# Interface mutations in a nanobody designed against a YceI family protein

The starting design was a 124-residue nanobody modelled against a YceI family protein from Chitinophagaceae, where it sat across a helix and the neighbouring loops.

Target sequence: MTRINPFRLLIALPLIFAATTISAQPVHKTASYEIVLKGTSNLHDWSMKAAGAGLEANFTVLPTKIASVNPPMIFNLPVKSLKSNESSMDSRAYNALNANKFPNITFRLVSAVTGAATGNHAPVRANGQLTISGTTRDIVLNATTVTNPDGSVQITGTQTIRFSEYGLKAPSFMLGALRCGDELTITYNVRFN

Starting nanobody: QVQLVESGGGLVQAGGSLKVSCAASGRTLSNQPVAWFRQAPGKEREFVSGILSGGSTFYADSVKGRFTISRDNTKNTVSLQMDSLKPEDTAVYYCAAEFLIETEDGGSVEYYYWGQGTQVTVSS

Computed backbone of the complex, before any changes:
Amino acid sequence: MTRINPFRLLIALPLIFAATTISAQPVHKTASYEIVLKGTSNLHDWSMKAAGAGLEANFTVLPTKIASVNPPMIFNLPVKSLKSNESSMDSRAYNALNANKFPNITFRLVSAVTGAATGNHAPVRANGQLTISGTTRDIVLNATTVTNPDGSVQITGTQTIRFSEYGLKAPSFMLGALRCGDELTITYNVRFN
Amino acid sequence: QVQLVESGGGLVQAGGSLKVSCAASGRTLSNQPVAWFRQAPGKEREFVSGILSGGSTFYADSVKGRFTISRDNTKNTVSLQMDSLKPEDTAVYYCAAEFLIETEDGGSVEYYYWGQGTQVTVSS
């Protein structure tokens, strides 16, 4: 018993465990965003853009990726923040989206799964609920995340939806001369700092 | 009250050119979408060309490449330059403008105003 001291062995064991511990921490972040809507018509393609700040989300972060996105996360996009180069087009979009009654487009996160990182890039598959003009639909967002050394996270992706999925008719203007296609492409670029 | 007046119609030989203009009184056209429509005898009114508030233009396929819509904010007019005219371009040409009127609840409604039309006749 004098050749191996139990006290010396116990002291060595705690030091080994302490050297190997790595943990993820919840991090509250605020976001800035840019959203681009693109669509078609019988005459030409069109686009609208919105930008803003003050979105909040909670993440669990590892050194090289986001480990999880923690519900609830709700993104409210004011409909009247959507702008094109044409003020008359903006007003038509607000009427078509019934913006006075439903002032926001809302995305509510339900769950998200992060994939394997390649460098500081990782895919995220987010299940959520998108509400437009009072109609809610389940959607899946497939996004790319970039984690930066300063702790910021960039999230980008593209999603296609249809007016008809939300109980809306695609807009027509100028007494039917300009008729928009049913499909919208949403490109989002969100930066959490 | 908004009034729209078309001018510049007339008789022209096939292959010739003509310019029709739409002038507004009572309100400016500078921020308004404006479109040209035409109606030949026995036919339904059809879209010809339009110009949006930011200057984007669009054309019916039958006139694309021959007609040019333009806006002159100093004259409060929208004009349609019609080149390479064909007998099938013979019609009454109408301008239409859309104005947004604020409602009491802070929303807006779209009102369409029409001119009386100007006759364009293309002879062979």
């Amino acid at each position: 018993m004098t050749r191996i001291n139990p006290f010396r062995l116990l002291i060595a064991l705690p030091l080994i465990f302490a050297a190997t511990t790595i943990s993820a921490q919840p991090v509250h972040k605020t976001a800035s965003y840019e959203i681009v809507l693109k669509g078609t018509s019988n005459l030409h393609d069109w686009s609208m853009k919105a930008a803003g700040a003050g979105l909040e989300a909670n993440f669990t972060v590892l050194p090289t990726k986001i480990a999880s996105v923690n519900p609830p996360m709700i993104f409210n996009l004011p409909v009247k923040s959507l702008k094109s180069n044409e003020s008359s087009m903006d007003s038509r979009a607000y009427n078509a989206l019934n913006a006075n009654k439903f002032p926001n487009i809302t995305f509510r996160l339900v769950s998200a799964v992060t994939g394997a990182a390649t460098g500081n890039h990782a895919p995220v598959r987010a299940n959520g609920q998108l509400t437009i003009s009072g109609t809610t639909r389940d959607i899946v967002l497939n996004a790319t995340t970039v984690t930066n050394p300063d702790g910021s996270v960039q999230i980008t992706g593209t999603q296609t939806i249809r007016f008809s999925e939300y109980g809306l008719k695609a807009p027509s203007f100028m007494l039917g001369a300009l008729r928009c296609g049913d499909e919208l492409t949403i490109t989002y670029n969100v930066r959490f700092n | 009250q908004v009034q729209l007046v078309e001018s510049g119609g007339g008789l022209v030989q096939a292959g010739g050119s003509l310019k029709v203009s739409c002038a507004a009184s009572g309100r400016t056209l500078s921020n308004q979408p404006v479109a040209w429509f035409r109606q030949a005898p026995g036919k339904e009114r059809e879209f010809v060309s339009g110009i949006l508030s930011g200057g984007s233009t669009f054309y019916a396929d039958s006139v694309k490449g021959r007609f040019t819509i333009s806006r002159d904010n100093t004259k409060n007019t929208v004009s349609l330059q019609m080149d390479s005219l064909k007998p099938e371009d013979t019609a009454v040409y109408y301008c239409a403008a859309e104005f947004l009127i604020e409602t009491e609840d802070g929303g807006s409604v779209e009102y369409y105003y029409w001119g009386q039309g100007t006759q364009v006749t293309v002879s062979s």

CDR2 hydrogen-bonded to target Glu86, Ser87 and Ser88, while Glu98 and Glu110 of CDR3 formed salt bridges with target Arg92. The aromatic residues Phe47, Phe58, Tyr112 and Trp114 lay against target Leu43, His44, Leu175 and Ala177. Numbering is sequential along each chain, and residues belong to the nanobody unless labelled as the target's.

All structures and binding outcomes were computed, not measured. Each candidate was made from, and compared with, the best design so far, termed the parent sequence.

## Ser108 to Ala and Glu110 to Asp

With Ala108 and Asp110, predicted binding stayed about where it was, and the parent sequence was retained. The shorter Asp110 kept the salt bridge to target Arg92 but no longer packed against it. Ala108, like the serine, only grazed target Asn95.

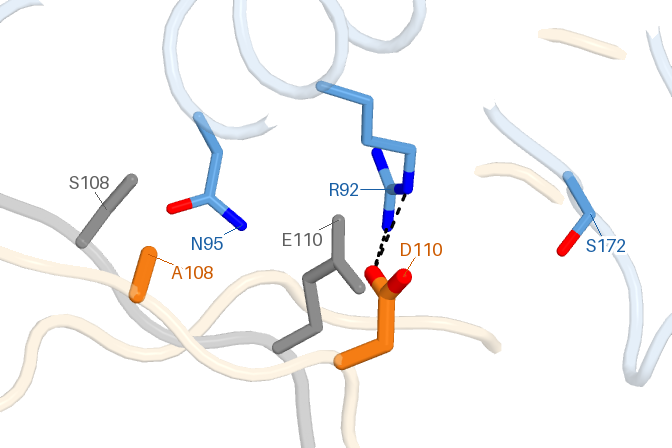
Glu110 to Asp and Ser108 to Ala, with old side chains in gray, new ones in orange, and target Arg92, Asn95 and Ser172 in blue. Only one of the repeated predictions is pictured each time, with dashes for its possible hydrogen bonds; only those that persist from model to model count as bonds in the text.

## Pro33 to Ile and Phe99 to Tyr

The Ile33/Tyr99 candidate was predicted to bind far more avidly than the parent sequence, and replaced it. In CDR1, Pro33 had rested only on target Ser88, whereas isoleucine also reached target Arg92, Phe173 and Met174. Tyr99 in CDR3 made marginal contact with target Arg92, and Glu110 lost its salt bridge. Nonpolar packing between the target's helix and loop was a plausible source of the gain, although neither mutation was tested alone.

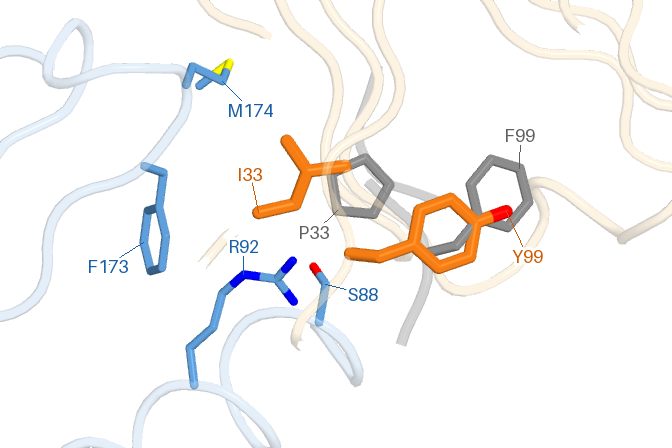
Pro33 to Ile and Phe99 to Tyr, with target Ser88, Arg92, Phe173 and Met174.

## Leu52 to Phe, Ser56 to Thr, Thr57 to Gly and Tyr111 to Glu

Computed affinity following these four mutations turned out higher, and all were carried forward. In CDR2, Phe52 kept the leucine's contact with target Glu86 and added target Met89 and Leu178, suggesting that the larger ring covered more hydrophobic surface. Thr56 preserved the serine's hydrogen bonds to target Glu86. Positions 57 and 111 had no consistent contact before or after, and the individual contributions were unresolved.

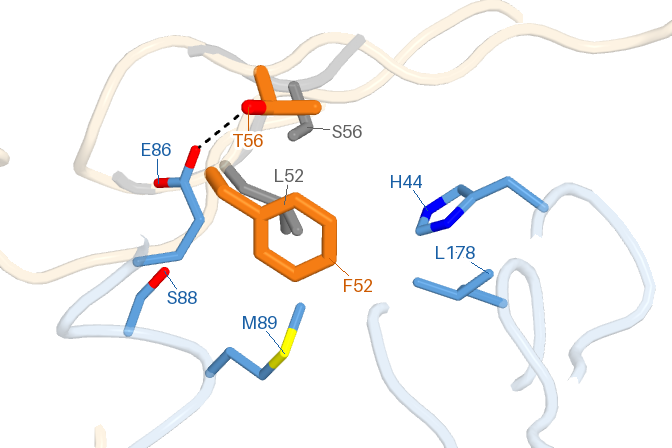
Leu52 to Phe and Ser56 to Thr, with target Glu86, Met89 and Leu178.

## Ser53 to His and Leu100 to Ile

The His53/Ile100 candidate was predicted to bind worse and was discarded. Ser53 had hydrogen-bonded to target Glu86, Ser87 and Ser88 at the start of the helix. Histidine made none of these bonds, perhaps because its ring was too bulky for the site. In CDR3, Ile100 kept the leucine's contact with target Arg92 but lost target Ser91.

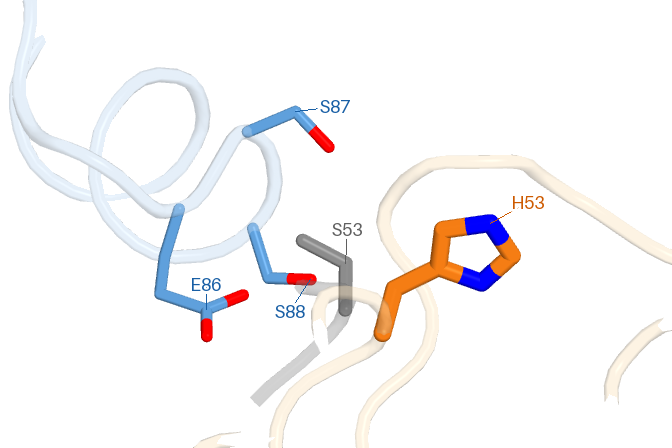
Ser53 to His beside target Glu86, Ser87 and Ser88.

## Ser53 to Thr, Tyr59 to Asn and Ser108 to Lys

With Thr53, Asn59 and Lys108, modelled binding weakened, so the parent sequence stood. Threonine retained a hydroxyl and most of the serine's bonds, but not the one to the backbone of target Ser87. Asn59 lost a glancing contact with target Leu43, and Lys108 kept its backbone bond to target Asn95 without the packing. Ile33 also parted from target Arg92, so several small losses may have added up.

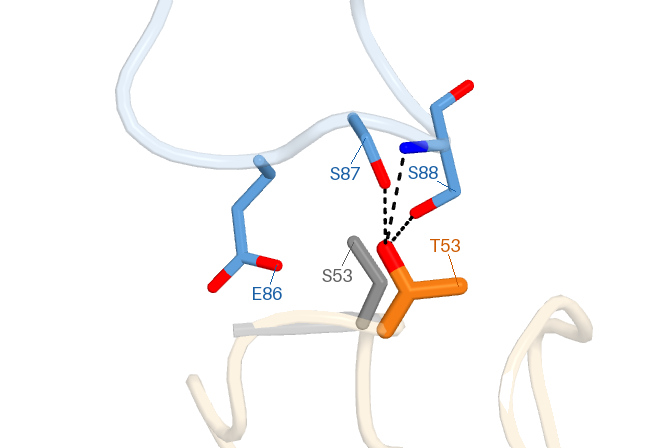
Ser53 to Thr beside target Glu86, Ser87 and Ser88.

## Ile33 to Val and Gly54 to His

The Val33/His54 candidate was expected to bind far less avidly and was dropped. Valine, one carbon smaller than isoleucine, still met target Phe173 and Met174 but fell short of target Arg92. His54 kept the backbone bond to target Glu86, while Asn31 and Ser53 lost their bonds to target Ser87. Either the reduced packing or the disturbed polar network could have contributed.

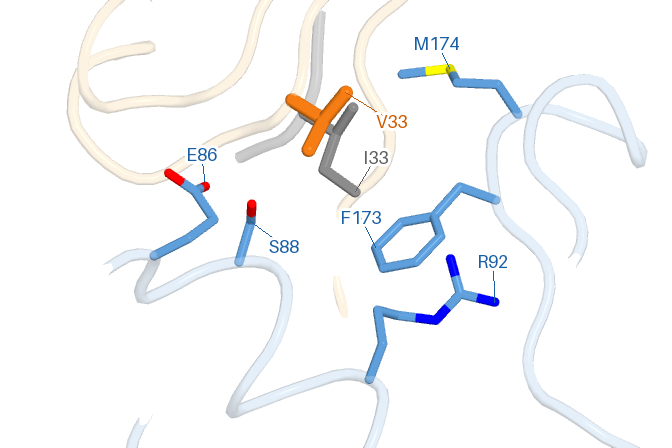
Ile33 to Val, with target Arg92, Phe173 and Met174.

## Gly54 to Glu, Asp105 to Glu and Ser108 to Ala

Predicted affinity with Glu54, Glu105 and Ala108 came out higher, and this candidate became the parent sequence. Gly54 had offered only a backbone bond to target Glu86. Glutamate kept it, packed against target Glu86 and Ser87, and hydrogen-bonded to the latter's side chain and backbone. Carboxylates often suit the exposed amides at the start of a helix, which may have outweighed the like charge of target Glu86. Position 105 remained out of contact, and Ala108 retained only its backbone bond to target Asn95.

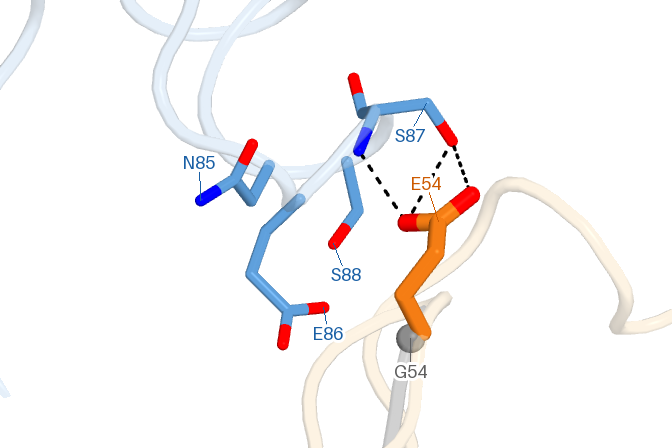
Gly54 to Glu, with target Asn85, Glu86, Ser87 and Ser88.

## Asn31 to Gln, Ile33 to Tyr and Glu98 to Met

The Gln31/Tyr33/Met98 candidate was computed to bind far worse and was not kept. Tyr33 touched target Ser88, Arg92 and Met174 but lost target Phe173. The uncharged Met98 gave up the salt bridge to target Arg92 and the bond to the backbone of target Met174, while Gln31 still bonded to target Ser87. Ala35 and Phe37 also lost target Met174, suggesting a poorer fit around that side chain.

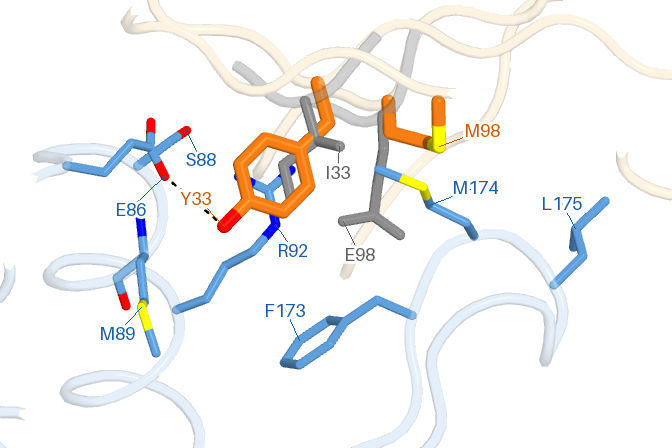
Ile33 to Tyr and Glu98 to Met, with target Ser88, Arg92, Phe173 and Met174.

## Asn31 to Asp, Glu98 to Ser and Ala108 to Gly

With Asp31, Ser98 and Gly108, predicted binding held about level, and the parent sequence was unchanged. Asp31 lost the hydrogen bond to target Ser87, and Ser98 lost the salt bridge to target Arg92 while still contacting target Met174. Glu110 took up a bridge to the same arginine, possibly compensating. Gly108 kept the backbone bond to target Asn95, which required no side chain.

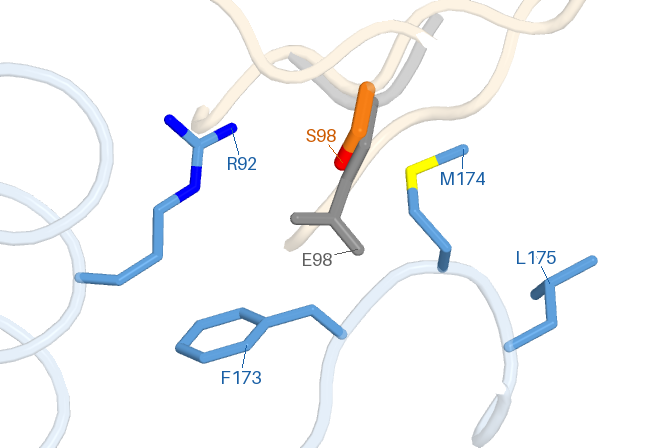
Glu98 to Ser, with target Arg92, Phe173, Met174 and Leu175.

## Gln32 to Thr, Glu98 to Asp and Glu110 to Asp

The Thr32/Asp98/Asp110 candidate was expected to bind about as well as the parent sequence, which was retained. Thr32 lost the glutamine's hydrogen bond to target Arg92, but both aspartates formed salt bridges with that residue. The arginine thus appeared to accept more than one arrangement of polar partners.

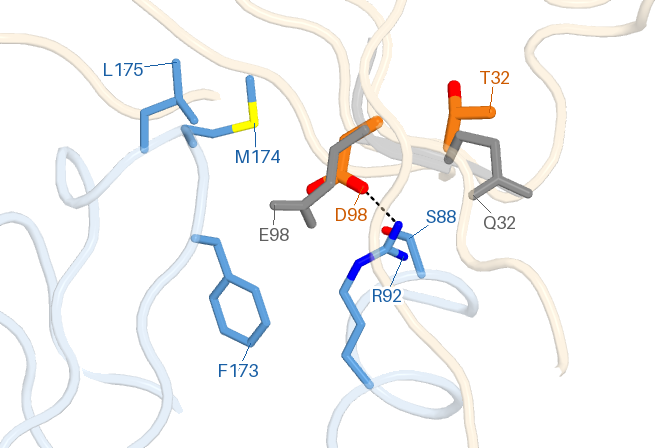
Glu98 to Asp and Gln32 to Thr, with target Ser88, Arg92 and Met174.

## Ser53 to His and Thr56 to Lys

Modelled affinity with His53 and Lys56 turned out lower, and both were discarded. Of the serine's network, histidine kept only a backbone bond to target Ser88. Lys56 lost the threonine's side-chain bond to target Glu86 and formed no salt bridge despite its opposite charge. This was consistent with a preference for small hydroxyl residues at these CDR2 positions.

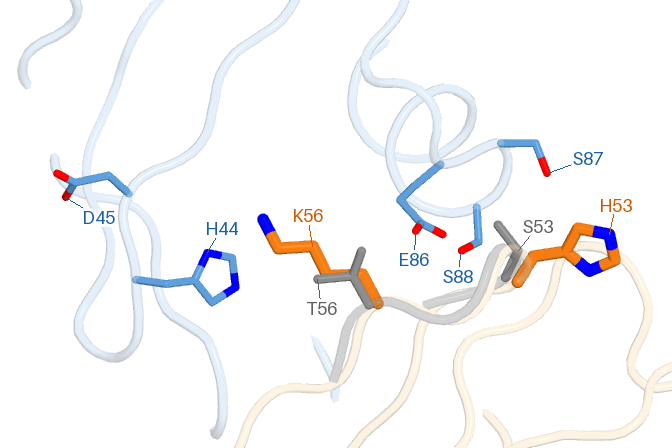
Ser53 to His and Thr56 to Lys, with target Glu86, Ser87 and Ser88.

## Gln32 to Arg, Phe52 to Lys, Glu98 to Leu and Glu110 to Leu

The candidate carrying these four mutations was predicted to bind far worse and was rejected. It could not be placed reliably on the target, so its contacts were unknown. Judging from the parent sequence, it removed two acids and added a positive charge near target Arg92, and put another charge where Phe52 had covered target Met89 and Leu178.

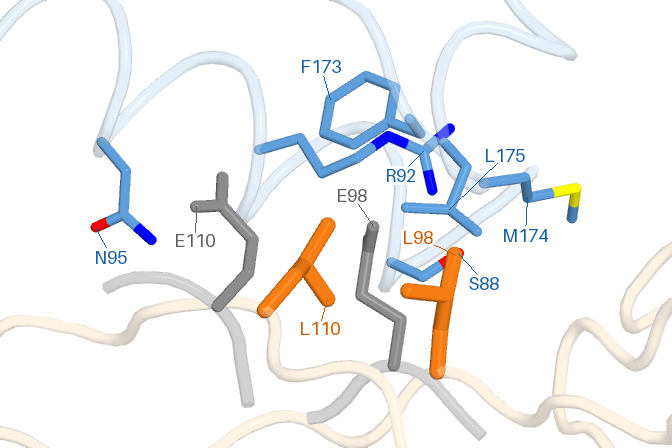
Glu98 to Leu and Glu110 to Leu, with target Arg92, Asn95 and Met174.

## Thr56 to Ile, Leu100 to Glu, Gly107 to Thr and Tyr112 to Asn

With this set of mutations, computed binding declined, and none was adopted. Ile56 had no hydroxyl to offer target Glu86. Asn112 only brushed target Met174 and Leu175, which the tyrosine ring had covered, and position 107 stayed peripheral. Glu100 gained a hydrogen bond to target Ser91 and a salt bridge to target Arg92, apparently too little to offset the losses.

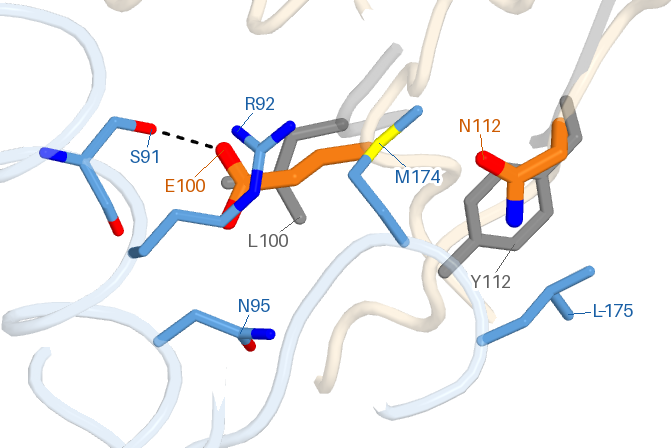
Leu100 to Glu and Tyr112 to Asn, with target Ser91, Arg92, Met174 and Leu175.

## Glu54 to Gly, Glu98 to Asp and Glu105 to Asp

The Gly54/Asp98/Asp105 candidate was expected to bind less avidly and was set aside. Restoring glycine removed the packing and the bonds to target Ser87 at position 54, in keeping with a useful role for the glutamate. However, Asp98 also lost its contacts with target Met174 while keeping the salt bridge, so the cause was not isolated. Position 105 again had no stable contact.

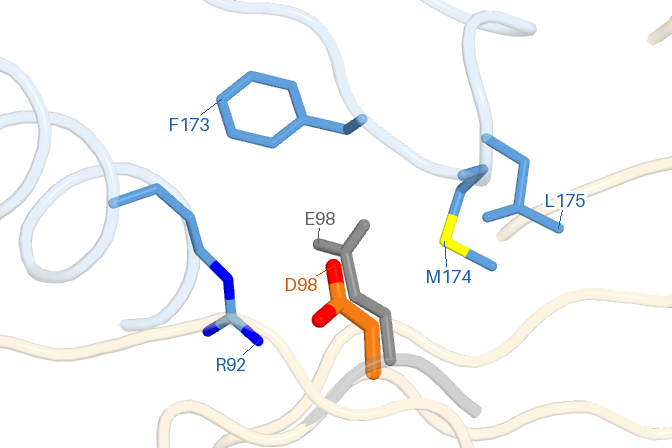
Glu98 to Asp, with target Arg92, Phe173, Met174 and Leu175.

## Phe52 to Leu, Glu54 to Gly and Glu98 to Gln

Predicted affinity with Leu52, Gly54 and Gln98 was lower, and the parent sequence remained. Leucine did not reach target Met89 or Leu178, and glycine again lost target Ser87. Gln98 held on to target Met174 and added target Phe173, while the salt bridge to target Arg92 passed to Glu110. The decline fitted a thinner CDR2 interface, although an effect of Gln98 could not be excluded.

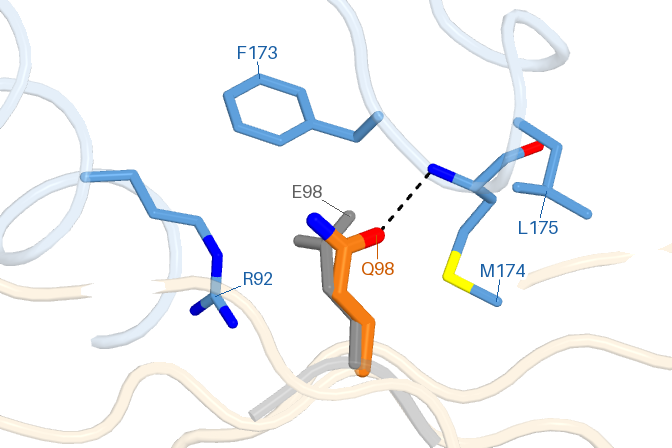
Glu98 to Gln, with target Arg92, Phe173, Met174 and Leu175.

## Ala35 to Thr and Tyr99 to Lys

The Thr35/Lys99 candidate was modelled to bind far worse and was dropped. Ala35 had sat against target Met174, yet the larger threonine scarcely touched it, and Lys99 lost the tyrosine's slight contact with target Arg92. The nanobody shifted on the target, and Ile33 separated from target Arg92 and Phe173. Crowding at position 35 and a positive charge near the arginine were both possible causes.

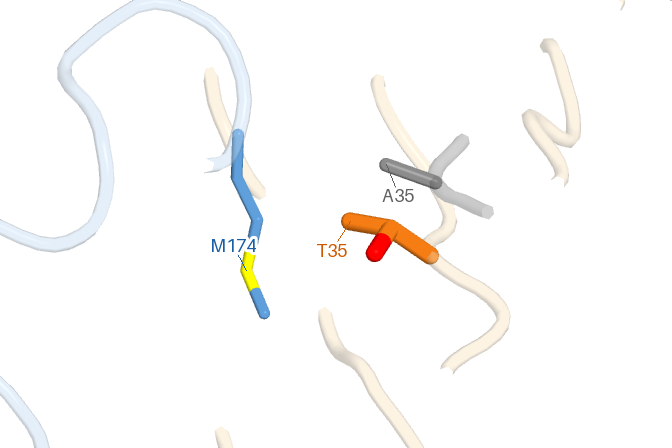
Ala35 to Thr beside target Met174.

## Leu100 to Val and Glu110 to Asp

With Val100 and Asp110, predicted binding fell sharply, and neither was kept. The shorter valine lost the leucine's packing against target Ser91 and Arg92. Contacts from Asn31, Ile33 and Ala108 to the same helix also disappeared, although Asp110 formed a salt bridge with target Arg92. Because Asp110 had appeared in two neutral candidates, lost reach at position 100 seemed the likelier explanation, though it was not tested alone.

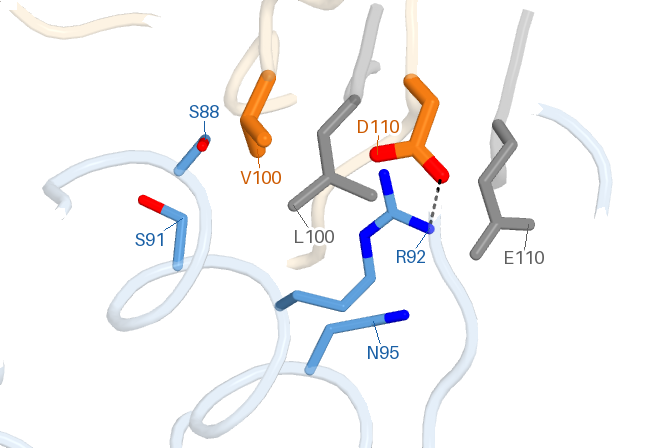
Leu100 to Val and Glu110 to Asp, with target Ser91, Arg92 and Asn95.

## The best design and what the predictions favored

Final nanobody: QVQLVESGGGLVQAGGSLKVSCAASGRTLSNQIVAWFRQAPGKEREFVSGIFSEGTGFYADSVKGRFTISRDNTKNTVSLQMDSLKPEDTAVYYCAAEYLIETEEGGAVEEYYWGQGTQVTVSS

The best design carried Pro33 to Ile, Leu52 to Phe, Gly54 to Glu, Ser56 to Thr, Thr57 to Gly, Phe99 to Tyr, Asp105 to Glu, Ser108 to Ala and Tyr111 to Glu. It was predicted to bind far better than the starting design, with a confidently modelled interface.

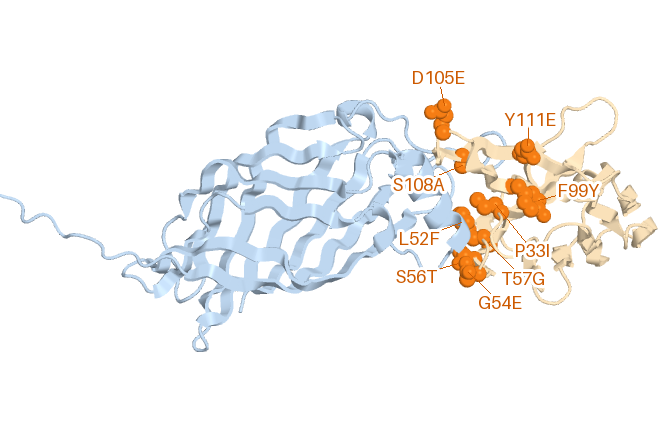
The final complex, with the target in pale blue, the nanobody in pale orange, and side chains that differ from the start as orange spheres.

Because mutations came in groups, preferences at single positions remained inferences. The predictions favored hydrophobic side chains of suitable reach: Ile33 spanning target Arg92, Phe173 and Met174, Phe52 over target Met89 and Leu178, and Leu100 along target Ser91 and Arg92. Around target Met174 and Leu175, they favored a small Ala35 and an aromatic Tyr112.

At target Glu86, Ser87 and Ser88, they favored hydrogen bonding from Ser53, Glu54 and a hydroxyl at position 56. An acid at position 98 or 110 paired with target Arg92 in every improved or neutral candidate, but added salt bridges did not rescue lost packing. The changes to avoid, by these predictions, were enlarging Ser53 or Ala35, removing the hydroxyl at position 56, placing valine or tyrosine at position 33, shortening Leu100 or Tyr112, and adding positive charge near target Arg92.